A binder for this site on an alphaproteobacterial acyl-CoA thioesterase had to cover the nonpolar side chains of several strands while accommodating the arginines and lysines around them. Hydrophobic groups pay off when they fit closely, whereas charged groups need water or a partner, and here the two kinds of surface lay side by side.

Target sequence: MKKTAHDPASLVRPEYYRIWARDHVRFADMDMFGHCNNKAFATFFEEGRIAFAEACGMALDPGEMGRAMIRNSISYRAEMFLGDEVRIGVALLEMGRGFITLGSALFCGDVCTATEEAVLAFFDRSTKRMCPLPASLRAKLESML

Starting binder, a 69-residue minibinder: SEEEEEEEEKREEIIKIGDKLIEMMRNGKDIMEIYEELKEAVNNEDDMTIDEIDFLFDYMFDKEEEEEQ

Predicted structure:
């Protein structure tokens, strides 16, 4: 099966994304030097994953399909500051039989401040076993490519 | 070649990892223990590529389907 390789340069462009979340930098997110703490970047990316889950219907049935992040990599590109509005773009990069990869980016205005690539694996919460993606979820995810 | 030997050795390691994960699931291990094992295997000194992760999952699910039928 052939798949289209994602272009890493695409992750920094806002027009690459169809799924979005919004947030803002809080006082609690700041470090003592007046910049958004790197830990807060991970929290913003989590908001993006929540929006992604809602878009593909996973949030509507959270008790049946569990997921775990088995890898993520964040590239920090620019600082963020107190009160900045943050837009979080999320895209499906790749699907395997029991995992997906997501690409994400944070934007303050037109500036990409960070990108993330993440690998998420799935399990059936009722059986507590690793499981392949159900056909209906796979079909939904394919429509979002 | 040396690259072919390394690739084959890595694939053999992935199969062993898959067999261990299947055994853990079959023996009713806690899902958190299974995911910790998976994360450690995927993110070691020689991180699995996405293609290798795909191979691992395909191997495991094919094996389980054979045994559940």

Binder helices 2 and 3 formed most of the starting interface, covering target I70, F99, A121, F123 and M130. The loop between them hydrogen-bonded to target R71, and acidic residues on helix 3 paired with target R97 and R129. Every structure here was computed, and every outcome was judged from those models rather than measured. Each candidate carried one substitution in the best design so far.

## Candidate 1: D58F

Binder D58, on helix 3, only grazed target R97. With phenylalanine there, predicted affinity decreased. The ring made no more contact than the aspartate had, so it probably left a hydrophobic group exposed for no return.

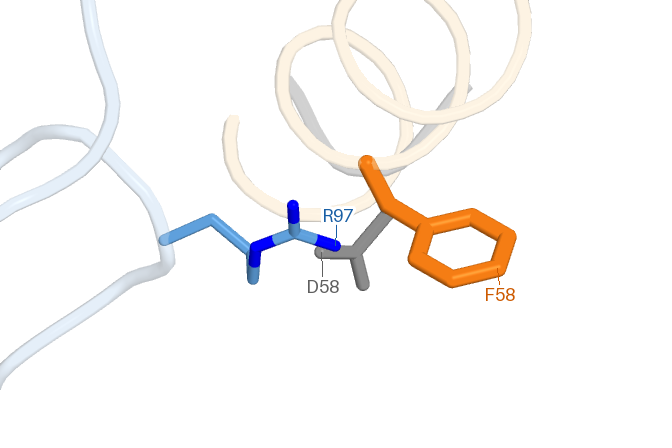
D58F beside target R97, with the old side chain in gray, the new one in orange and target residues in blue. Each close-up shows one of several predicted models, with close polar atoms joined by dashes; a bond that most other predictions lack is treated as absent in the text.

## Candidate 2: D47P

Binder D47 lay in the loop between helices 2 and 3, at the fringe of target R71. The proline version ranked better and became the best design so far. Its contact with R71 was just as faint. Proline restricts the backbone, so it may have steadied a loop whose neighboring residues hydrogen-bonded to that arginine.

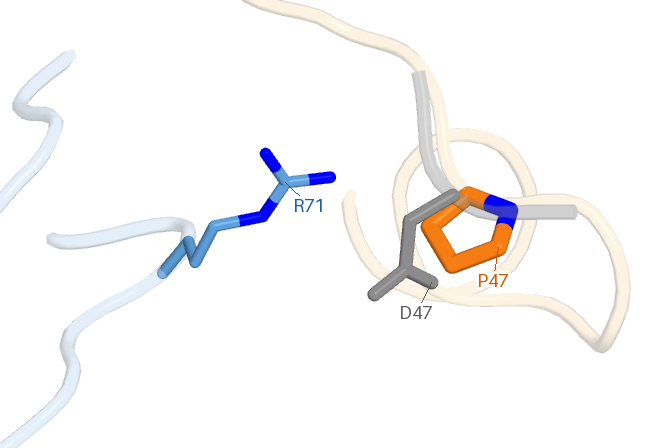
D47P and target R71.

## Candidate 3: D51L

On helix 3, binder D51 formed a salt bridge with target K3 in the current model. Leucine ranked far worse and was dropped. No reliable binding pose emerged, leaving no new contacts to interpret. Leucine cannot form that bridge, but this alone did not establish the cause.

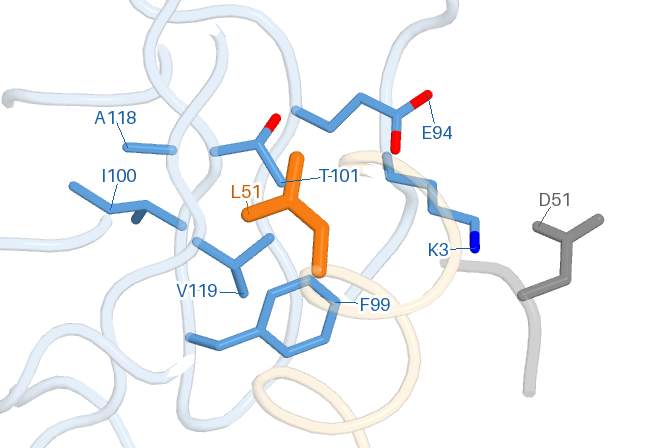
D51L laid onto the earlier design's pose, with target K3, E94, F99, T101 and nearby residues.

## Candidate 4: F61L

Binder F61, on helix 3, rested against target R97, G98, M130, C131 and P132. The leucine variant was predicted to bind more weakly. It lost G98, and elsewhere binder I31 and I34 lost their packing on target R129 and M130, respectively. A new salt bridge from binder D58 to R97 did not compensate. The broad ring probably spanned this patch better.

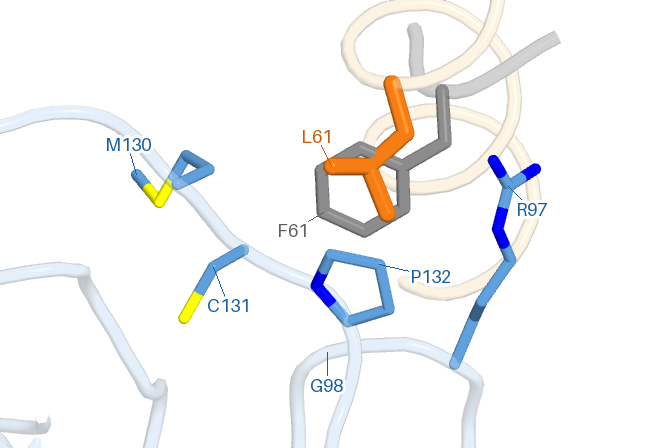
F61L among target R97, G98, M130, C131 and P132.

## Candidate 5: F61I

Isoleucine was next tried in place of the same ring, between target R97 and P132. Predicted affinity was lower. I61 reached neither G98 nor M130, and binder I31 and I34 lost the same contacts as before, although some others formed. Both aliphatic replacements thus suggested a need for a large, flat side chain.

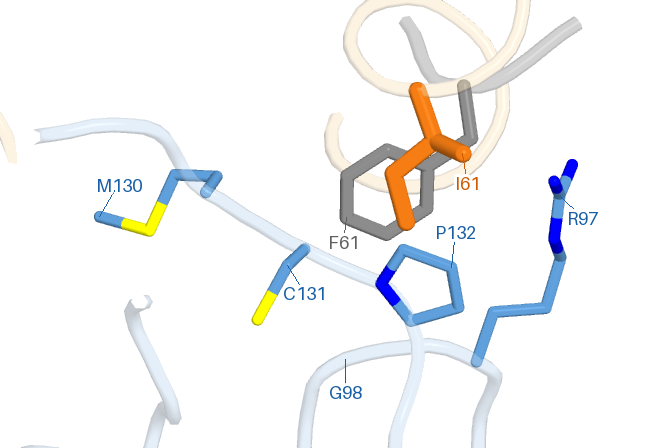
F61I with target R97, G98, M130, C131 and P132.

## Candidate 6: I53M

Binder I53, on helix 3, leaned on target F99. Methionine left the ranking essentially unchanged and was not kept. It touched target V119 instead, while binder L38 gained target M130 and binder Y35 and I50 lost some contacts. This looked like a roughly even trade.

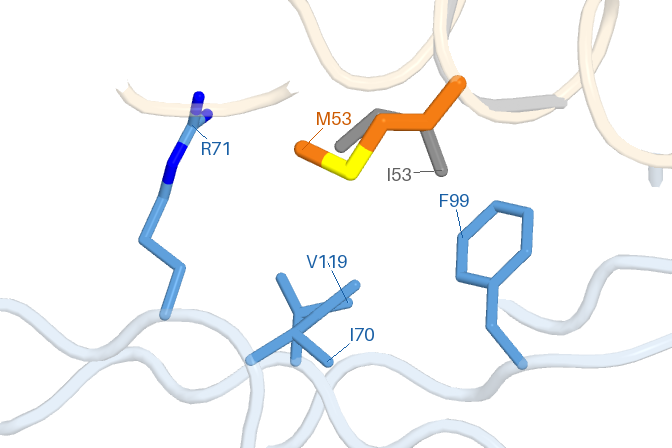
I53M near target I70, R71, F99 and V119.

## Candidate 7: L38I

Binder L38, on helix 2, packed against target I70. Its isomer ranked worse. I38 kept I70 and added target M130, and binder V42 also reached I70, so the contacts did not explain the decline. Isoleucine branches nearer the backbone and may have suited the helix less well.

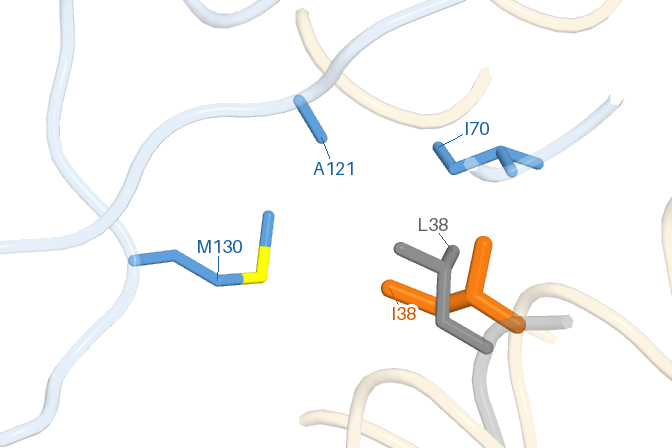
L38I with target I70, A121 and M130.

## Candidate 8: M60K

Binder M60, on helix 3, lay against target M130. With lysine, predicted affinity fell sharply, and the complex could not be modelled with confidence. A plausible cause was the positive charge, placed against a nonpolar side chain and near target K128 and R129.

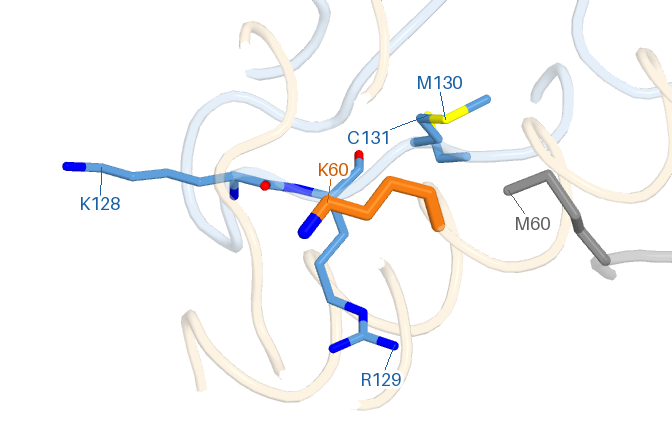
M60K superimposed on the earlier design's pose, beside target K128, R129, M130 and C131.

## Candidate 9: E64M

Binder E64, late in helix 3, made a salt bridge with target R129. Predicted affinity increased with methionine, which was carried forward alongside D47P. M64 only brushed R129 and M130, so new packing hardly accounted for the gain. Exposed salt bridges are often worth little, and a neutral, helix-friendly residue may have suited this edge better.

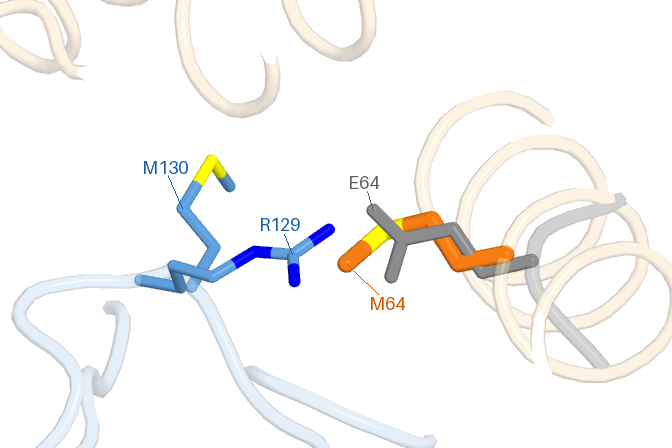
E64M next to target R129 and M130.

## Candidate 10: D54W

Binder D54, on helix 3, touched target M1 and F99. Tryptophan ranked far worse. It spread over target E94, M95, G96, F99 and I100 and hydrogen-bonded to T101. However, binder M25, I34 and I50 lost packing on target R129, M130 and F99, respectively, and binder D51 came close to the like-charged target E94. The bulky ring probably gained its contacts by displacing the rest of the binder.

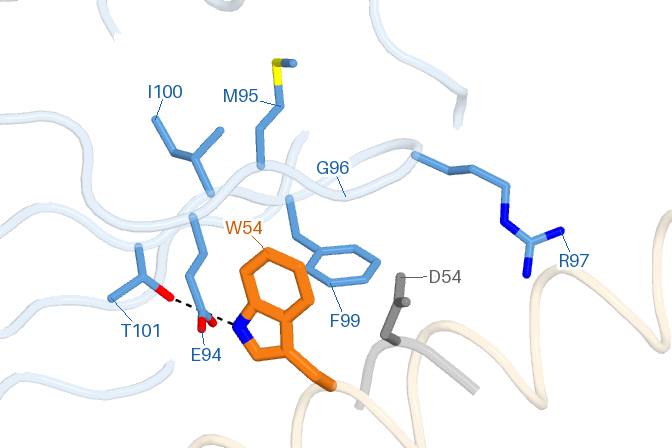
D54W with target E94 through R97 and F99 through T101.

## Candidate 11: M32E

Binder M32, on helix 2, had no lasting contact with the target. Glutamate made no real difference to predicted affinity and was not adopted. It also stayed clear of the target, which likely explained the tolerance, although binder D51 again approached target E94.

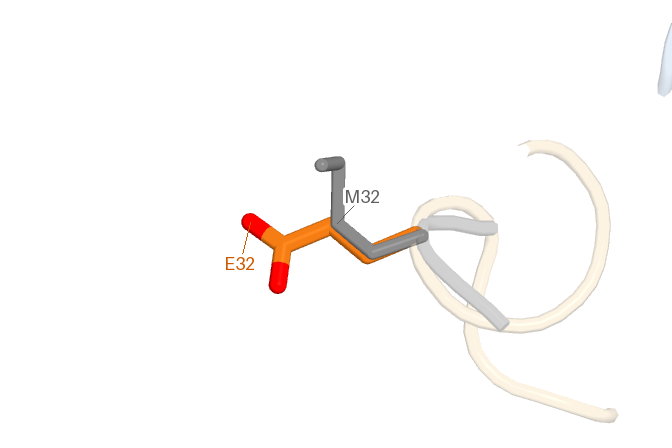
M32E, with no target residue near enough to draw.

## Candidate 12: F57S

Binder F57, on helix 3, sat among target G98, F99, A121 and M130. The serine variant was predicted to bind much more weakly. S57 hydrogen-bonded to the G98 backbone and still touched F99, but lost A121 and M130. A small polar group apparently could not replace a ring joining the two sides of this hydrophobic patch.

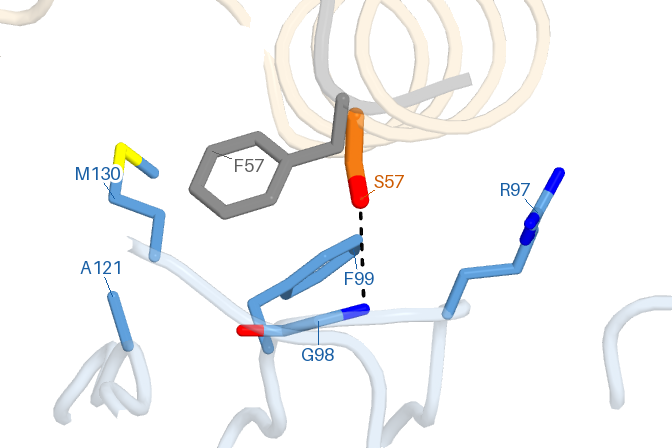
F57S among target R97, G98, F99, A121 and M130.

## Candidate 13: K39R

Binder K39, on helix 2, lay along target I70. Arginine ranked about the same, so lysine stayed. R39 kept I70 and added a hydrogen bond to the target M69 backbone. That bond may have been little better than one to water, with either side chain supplying the packing.

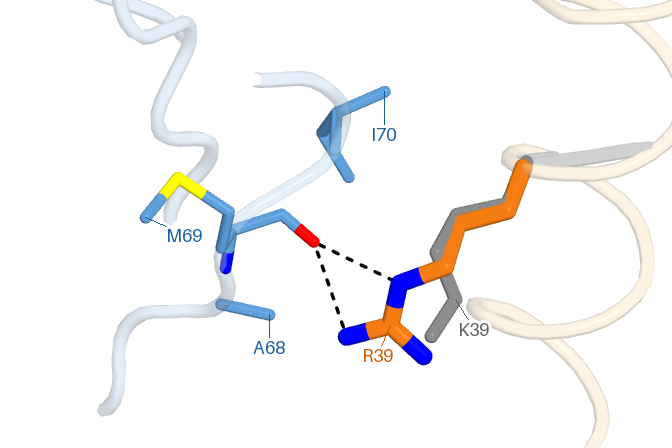
K39R alongside target A68, M69 and I70.

## Candidate 14: D51L

This substitution was revisited in the design now carrying E64M, where binder D51 merely skimmed target M1. Predicted affinity held about level, and the aspartate was retained. L51 packed against M1 to no evident benefit. The salt bridge to target K3 was already absent, so there may have been less to lose. The contrast with candidate 3 suggested that this position depended on the background or the modelled pose.

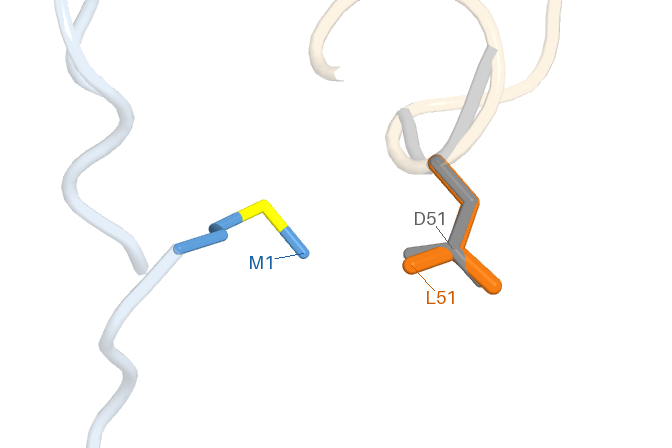
D51L beside target M1.

## Candidate 15: Y35L

Binder Y35, on helix 2, contacted target A68, A121, F123 and M130 and hydrogen-bonded to the backbone of F122 and F123. The leucine variant was predicted to bind more tightly and became the best design so far. L35 touched only A68 and F123, while binder L38 now reached M130. The smaller side chain may have let helix 2 settle more comfortably, outweighing the lost hydrogen bonds.

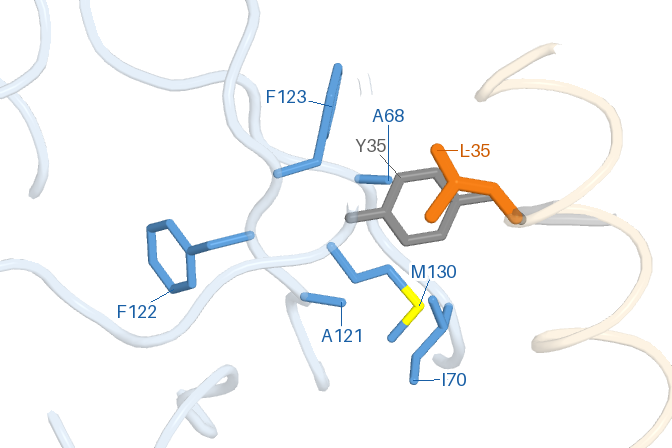
Y35L with target A68, I70, A121, F122, F123 and M130.

## Candidate 16: D58N

Binder D58 still made only glancing contact with target R97. Asparagine neither raised nor lowered the ranking appreciably and was not kept. Its contact was equally marginal. Together with D58F, this suggested that a small polar side chain mattered more here than a negative charge.

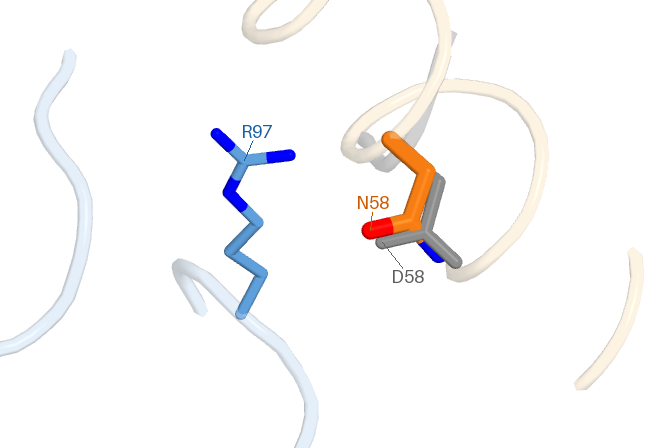
D58N and target R97.

## Candidate 17: M64R

Binder M64 lay at the margin of target R129 and M130. Arginine ranked worse. It made a hydrogen bond to the M130 backbone, but its positive charge near R129 was a likely penalty. Neutral methionine had now outranked residues of either charge.

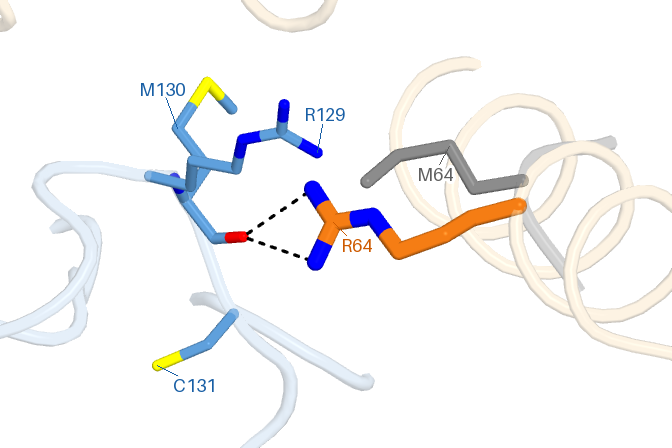
M64R near target R129, M130 and C131.

## Candidate 18: L35W

Binder L35 nestled against target A68 and F123. Predicted affinity decreased with tryptophan. W35 kept both partners and added A121, F122 and M130. As with tyrosine, the wider footprint ranked below leucine, consistent with large rings crowding this spot.

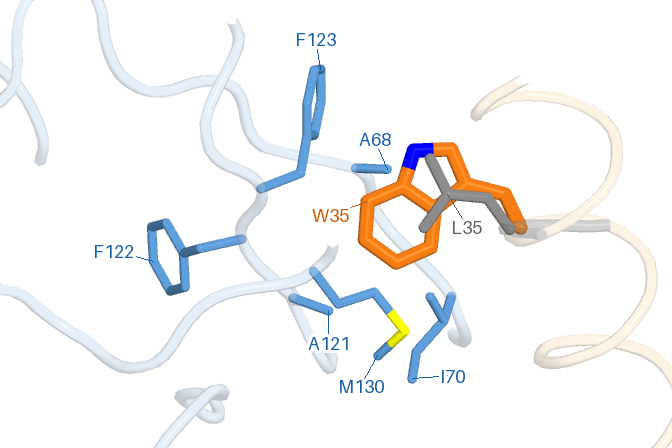
L35W among target A68, I70, A121, F122, F123 and M130.

## Candidate 19: E5A

Binder E5, on helix 1, made no persistent target contact. Predicted affinity was about the same with alanine, which was not retained. A5 made no steady contact either, so the position probably contributed little to the interface.

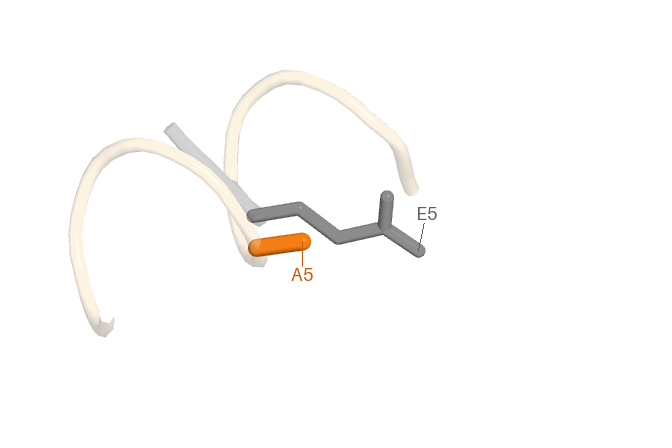
E5A, with no target residue close enough to appear.

## What the predictions favor

The best design overall combined D47P, E64M and Y35L. It ranked far better than the start, and its interface was predicted with confidence.

Final sequence: SEEEEEEEEKREEIIKIGDKLIEMMRNGKDIMEILEELKEAVNNEDPMTIDEIDFLFDYMFDKMEEEEQ

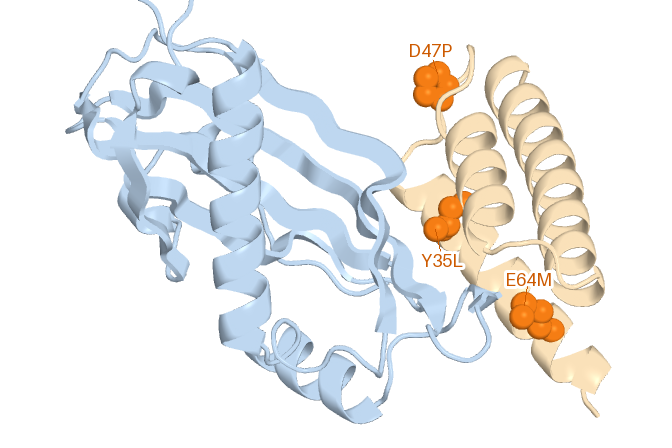
The whole final complex, with the target in pale blue, the binder in pale orange and side chains that differ from the start as orange spheres.

The predictions favor a hydrophobic center built on binder F57 and F61, whose rings covered the target surface from G98 and F99 to M130 and P132. They also favor methionine over lysine at binder position 60, against target M130. On helix 2, leucine was preferred at 35, facing target A68 and F123, and at 38, facing I70 and M130. Binder position 53 accepted either isoleucine or methionine.

Around that center, the models favor proline at binder position 47, a small polar residue at 58 and neutral methionine at 64. The final design also kept hydrogen bonds from binder V42, N43 and M48 to target R71, and salt bridges from binder D62 and E65 to target R97, though none of these residues was varied.

The predictions argue against shrinking binder F57 or F61, adding positive charge at 60 or 64 near target R129, and placing large rings at 35, 54 or 58. Extra contacts alone were a poor guide, since both tryptophans touched more of the target and still ranked worse.